The target is a DUF1617 family protein from Lactobacillales.

Target sequence: MTQITIETKQKMIYFYQLISAVKARGRQSRAITKFGKLLTEKLGELQEDEKELIARFFEVTEDGNAKKDDEGNLVLLDDAILEDYDAEWDDLHAESVVIDLTEYHPYLTHLISGLLDWNQELSGADAVIYDELLDQLEEIGTEDAE

Starting minibinder: GFYNMKIKTKEDLEKFVRAFLKELMKEGFGYFTAKGELKEFAFRYRLISPDSEELDEIFEKVWKELEEEEQ

A model of the two together, with the target as the first chain:
Amino acid sequence: MTQITIETKQKMIYFYQLISAVKARGRQSRAITKFGKLLTEKLGELQEDEKELIARFFEVTEDGNAKKDDEGNLVLLDDAILEDYDAEWDDLHAESVVIDLTEYHPYLTHLISGLLDWNQELSGADAVIYDELLDQLEEIGTEDAE
Amino acid sequence: GFYNMKIKTKEDLEKFVRAFLKELMKEGFGYFTAKGELKEFAFRYRLISPDSEELDEIFEKVWKELEEEEQ
Repeated sequence: MTQITIETKQKMIYFYQLISAVKARGRQSRAITKFGKLLTEKLGELQEDEKELIARFFEVTEDGNAKKDDEGNLVLLDDAILEDYDAEWDDLHAESVVIDLTEYHPYLTHLISGLLDWNQELSGADAVIYDELLDQLEEIGTEDAE
Repeated sequence: GFYNMKIKTKEDLEKFVRAFLKELMKEGFGYFTAKGELKEFAFRYRLISPDSEELDEIFEKVWKELEEEEQ
């Protein structure tokens, strides 16, 4: 029932960068840490998808990272097309992600207050991403009160 | 783009990071969104761990230098 839908996985990465940097104490810190864990789980899923995608286009190590030749160039597999890789990468990061907040719900108020109390100057795209995250969280809180 | 980067040394990595972040600043990225972009790009093409201390140190150095040049 209670959930957040993040428009793109790229925005999820930005949300994580913000959340991981927030300074807080007590209940706010706990809420931020727990929300960060939810994001980390989804980022882990994204990383698995990224590794799978890389392995379809490049020679890879046992760890799933693309190999390099003696000149430092990535090694495309036979029949692999770099433009297709770039398009699939972009499509992957454009996918939405849904995070179930049912068990997290008791911490939502503390997360919002922790973000509001965060004494960090933000400008440009950082400020936009902060506002978007806060707006989404506040909207969820309002819907739950109904 | 930066798709075919020949990065063999720390100096090469710093040159790449500087060019990459300079372009992001022109596009309006901030510290946190640029950091996210750099780390994902590093995984996409460079295969350097996004948690690499070397990448973090270079990001902090280069971002600070670029901010000082913004005037």

Every statement here about binding was inferred from computed structures, and nothing was measured.

The first mutant, K8->F/F32->N/F43->W/Y45->F, was predicted to bind far worse than the starting design, our initial reference. It could not be placed reliably on the target, so only the old contacts offered clues. The binder's K8, in a loop, had rested against target E71. On the binder's second helix, F43 had lain against target E50, K51 and I54, and Y45 had hydrogen-bonded to target D86. Binder F32, on the same helix, had occupied a largely hydrophobic pocket lined by target residues including L18, A21, W118 and L122. A small, polar asparagine would suit that pocket poorly, though any of the edits could have contributed.

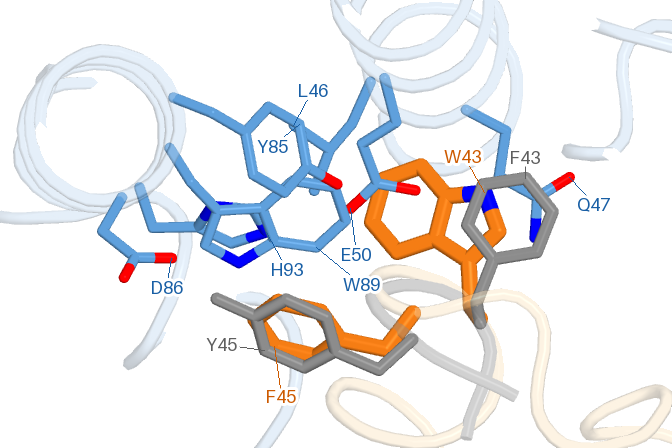
F43->W and Y45->F overlaid on the reference pose near target E50, D86 and W89, with old side chains gray, new ones orange and target residues blue. Each close-up shows one of several predicted models, with close polar atoms joined by dashes; the description keeps to bonds found in a majority of the models.

G36->Q/K39->H/F43->V/Y45->F, all on the second helix, was also expected to reduce affinity greatly. The new glutamine reached target I13 and Y14 and hydrogen-bonded to Q17, while the histidine found no lasting partner. Valine only grazed the surface that binder F43 had covered, and phenylalanine lacked the hydroxyl for Y45's bond to target D86. Those losses may have outweighed the gains, but their shares could not be separated.

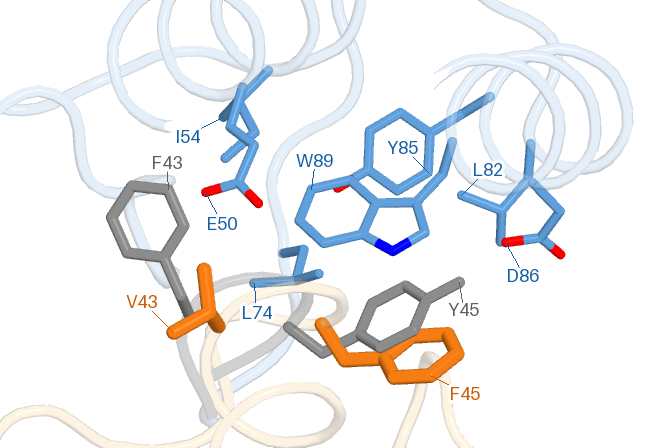
F43->V and Y45->F near target E50, I54, D86 and W89.

Y31->K was predicted to bind better and became the reference. This position, early in the second helix, hydrogen-bonded to target D126 through its backbone both before and after. Elsewhere, binder F43 gained contact with target W89. A positive charge near the aspartate may have helped, although no salt bridge appeared.

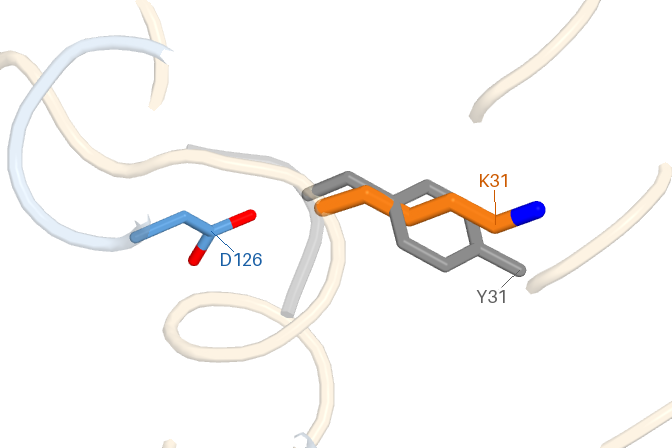
Y31->K beside target D126.

Y3->I was predicted to be harmless but no improvement, and the reference stayed. The tyrosine, in the binder's N-terminal loop, had leaned on target L82, whereas isoleucine made no persistent contact. That peripheral contact seemed dispensable.

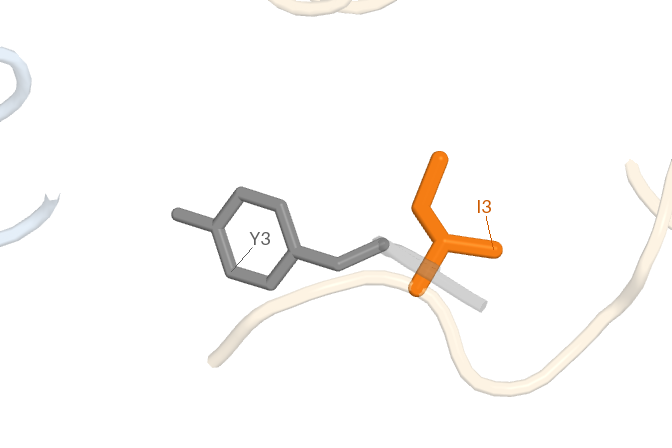
Y3->I, with the earlier binder overlaid on the mutant's pose and no target residue near enough to draw.

With R44->K, predicted binding was essentially unchanged, so arginine was kept. From the second helix, it had formed salt bridges with target D86 and D90. Lysine retained the bridge to D86, the packing against target Y85 and W89, and the backbone bond to Y85. A long, positive side chain apparently sufficed even without reaching D90.

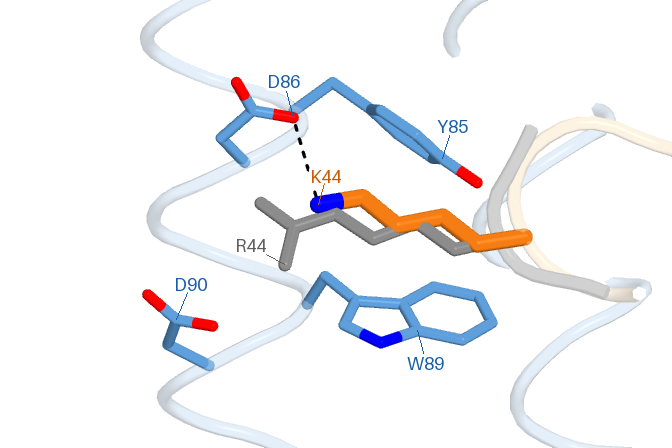
R44->K among target Y85, D86, W89 and D90.

E37->Y was likewise level with the reference by the score and was not adopted. The glutamate, midway along the second helix, had hydrogen-bonded to target Q10 and Y14, which the tyrosine merely brushed. Binder F32 also lost contact with target Q17. The contacts did not explain why these losses cost so little.

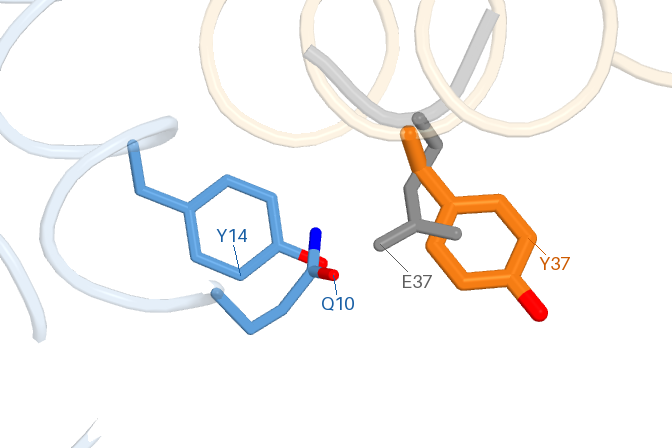
E37->Y next to target Q10 and Y14.

F43->L was predicted to bind more tightly, and it was carried forward. Phenylalanine had pressed against target E50 and W89, while leucine touched these and I54 only lightly. The gains came in the binder's N-terminal loop, where N4 and the backbone of M5 hydrogen-bonded to target N73, and K8 to the backbone of target D70. Binder R46 lost contact with target A66. Perhaps the smaller side chain let the binder settle differently, though shrinking it was no guarantee, since valine here had been part of a much poorer mutant.

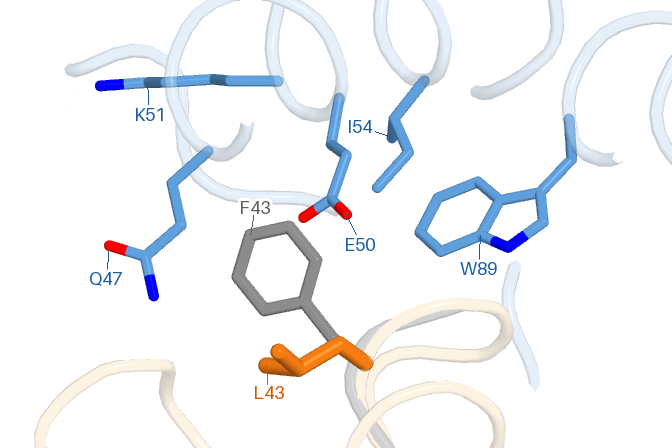
F43->L facing target E50, K51, I54 and W89.

L47->I was predicted to be harmful and was dropped. In the loop after the second helix, either side chain just skimmed target K68. Farther away, binder N4 lost its bond to target N73, and binder E40 left target W89, bonding to H93 but approaching the like-charged E50. Isoleucine branches close to the backbone and may have shifted the binder into this less favorable arrangement.

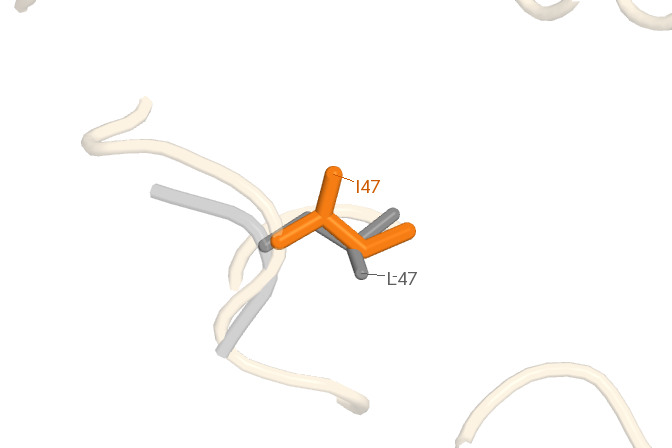
L47->I, with no target residue close enough to show.

F20->Y/G28->E/R46->Y/L47->W was superior by the score and became the reference, with all its edits retained. Position 20, on the binder's first helix, had no stable target contact either way, and loop position 28 kept its backbone bond to target A125. Tyrosine at 46 preserved the backbone bond to target K68 but gave up arginine's packing against I54 and L74.

The conspicuous change was at binder position 47. Where leucine had hardly reached the target, tryptophan spread across K51, I54, N65 and A66 and hydrogen-bonded to N65. Its broad ring and polar NH suited that mixed surface, making it a plausible contributor, though it was never tested alone. Binder I7 also gained a backbone bond to target E71, while binder N4 lost its bond to target N73.

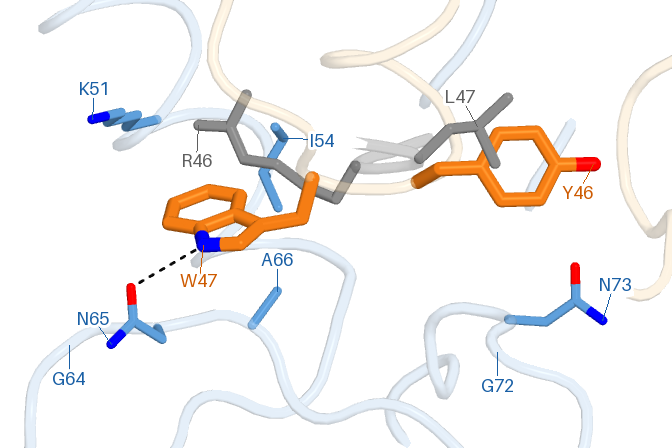
R46->Y and L47->W near target K51, I54, N65 and A66.

T33->W was predicted to bind more weakly, so threonine stayed. Both residues, early in the second helix, contacted target Y14, A125 and I129 and made a backbone bond to D126. Tryptophan added a hydrogen bond to Y14 but lost threonine's additional bond to D126. The backbone bond between binder E28 and target A125 also vanished, as did binder F32's contact with target Q120. The bulky ring probably disturbed a closely fitted patch.

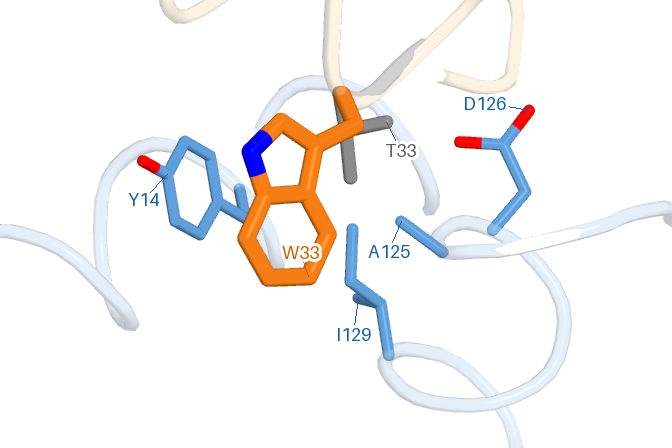
T33->W among target Y14, A125, D126 and I129.

F29->Y/G30->S/R44->W/Y46->R was far inferior by the score, and no trustworthy complex emerged. The binder's loop residues F29 and G30 had sat lightly against the target around A125, and position 46 was simply returning to its original arginine. Tryptophan at 44 could not have made salt bridges with target D86 and D90, which made it a suspect. Replacing the flexible glycine might also have strained the loop.

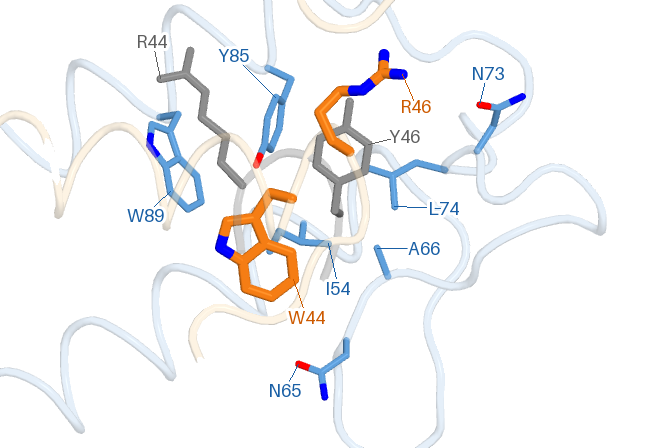
R44->W and Y46->R near target I54, L74, Y85 and W89.

K6->R was expected to leave affinity about the same and was not kept. Lysine in this N-terminal loop already lay against target E71, and arginine added a salt bridge to it. Exposed charge pairs often gain little over their interactions with water, which may have been the case here.

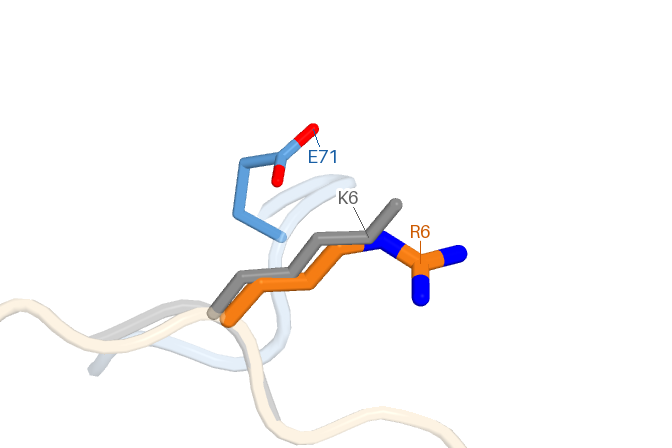
K6->R beside target E71.

The reversion E28->G made no real difference to predicted binding, and glutamate remained. The loop's bond to target A125 ran from backbone to backbone, so glycine made it too. This suggested that the glutamate had contributed little to the earlier combined improvement.

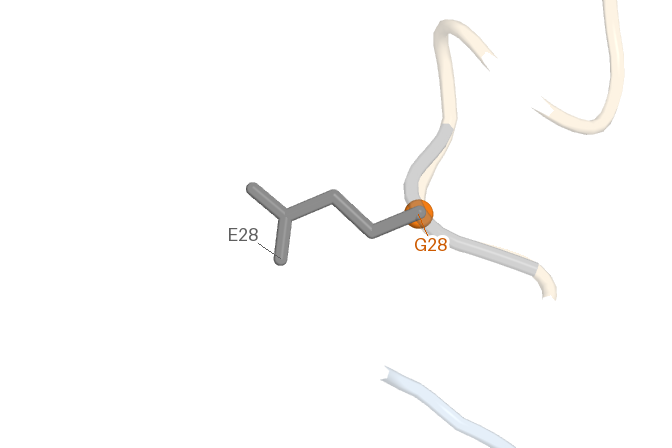
E28->G, with no target residue within drawing range.

K31->H/F32->T/R44->V/W47->V was predicted to bind much more weakly, and its position on the target was uncertain. The binder's K31 had supplied a backbone bond, which histidine could in principle retain. The other edits put short side chains where F32 had filled the target's hydrophobic pocket, R44 had paired with target D86 and D90, and W47 had covered target I54 and A66. Weakening these separate sites together probably left too little to hold the binder in place.

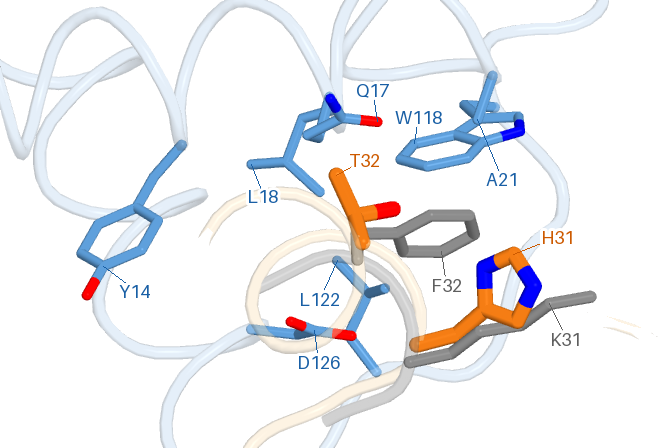
K31->H and F32->T overlaid on the reference pose near target L18, W118, L122 and D126.

N4->L was predicted to be neutral, leaving the reference as it was. By now this loop asparagine only brushed target N73, and leucine formed no durable contact, so there was apparently little to lose.

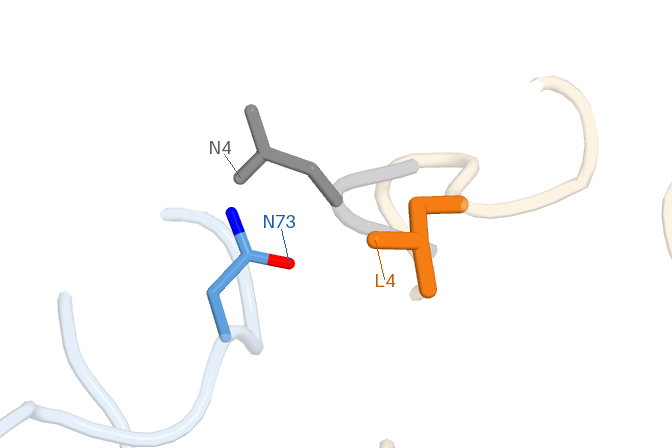
N4->L near target N73.

K8->A/E28->Y/E40->N/W47->R was predicted to bind worse and was set aside. Alanine removed binder K8's contacts with target D70 and E71, and neighboring binder I7 lost its backbone bond to E71. Tyrosine at 28 kept the backbone bond to target A125, while asparagine at 40, on the second helix, still bonded to target Q10 and W89 and added a bond to H93. Arginine at 47 lay against target I54, A66 and L74 but lacked tryptophan's bond to N65, and binder L43 lost its packing against target I54. The changes at 8 and 47 seemed the likeliest causes, though neither was isolated.

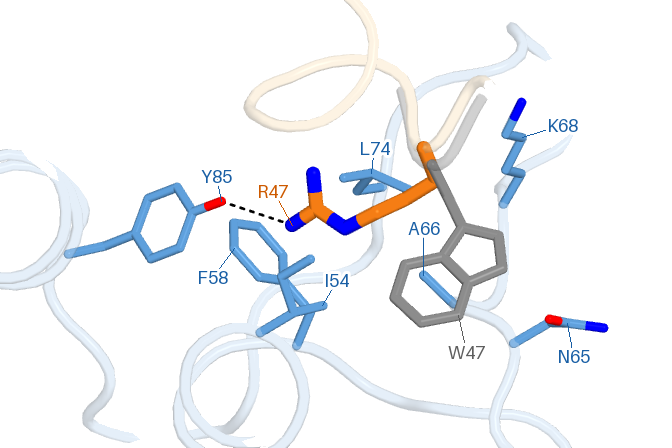
W47->R near target I54, N65, A66 and L74.

For K39->Y, predicted binding again held steady, and lysine was retained. On the second helix, it had made only glancing contact with target Q17, and the tyrosine found no consistent partner. An aromatic ring seemingly offered nothing where it did not engage the target.

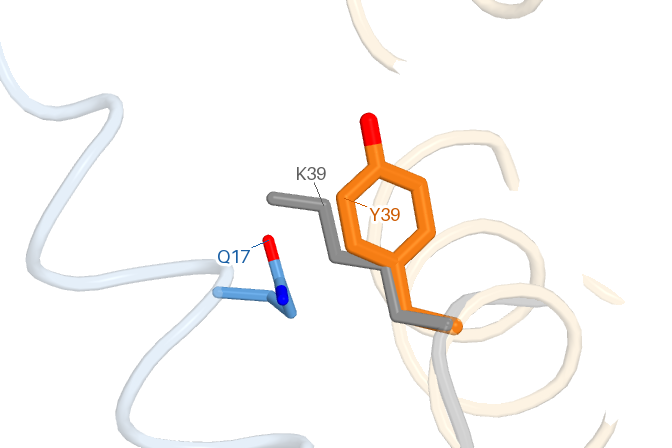
K39->Y near target Q17.

The best design overall therefore carried F20->Y/G28->E/Y31->K/F43->L/R46->Y/L47->W. It was predicted to bind far better than the starting design, with a confidently modelled interface.

Final minibinder: GFYNMKIKTKEDLEKFVRAYLKELMKEEFGKFTAKGELKEFALRYYWISPDSEELDEIFEKVWKELEEEEQ

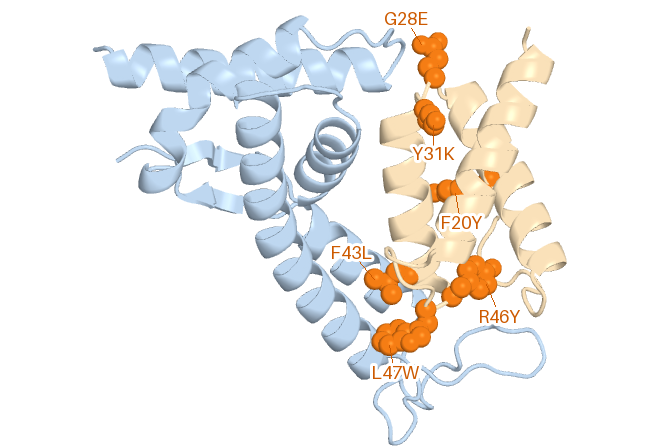
The final complex, with the target pale blue, the binder pale orange and the side chains that differ from the start as orange spheres.

What did this target want from a binder? The predictions favored an interface carried by the second helix and its flanking loops. Around target D126, they favored backbone bonds from binder positions 31 to 33, lysine over tyrosine at 31, and a small hydrogen-bonding threonine at 33. Binder F32 filled the neighboring hydrophobic pocket, although it was only ever replaced alongside other edits.

Farther along, the predictions favored leucine over phenylalanine at binder position 43 and accepted arginine or lysine at 44, facing target D86. The best design also had Y45 bonding to that aspartate, W47 covering the target around I54 and N65, and its N-terminal loop fastened to target D70, E71 and N73. Single edits at binder positions 3, 4, 6, 28, 37 and 39 made little predicted difference. The changes to avoid, by these predictions, were tryptophan at 33, isoleucine at 47, and combinations that stripped away the ring at 32, the charge at 44, the hydroxyl at 45 or the tryptophan at 47.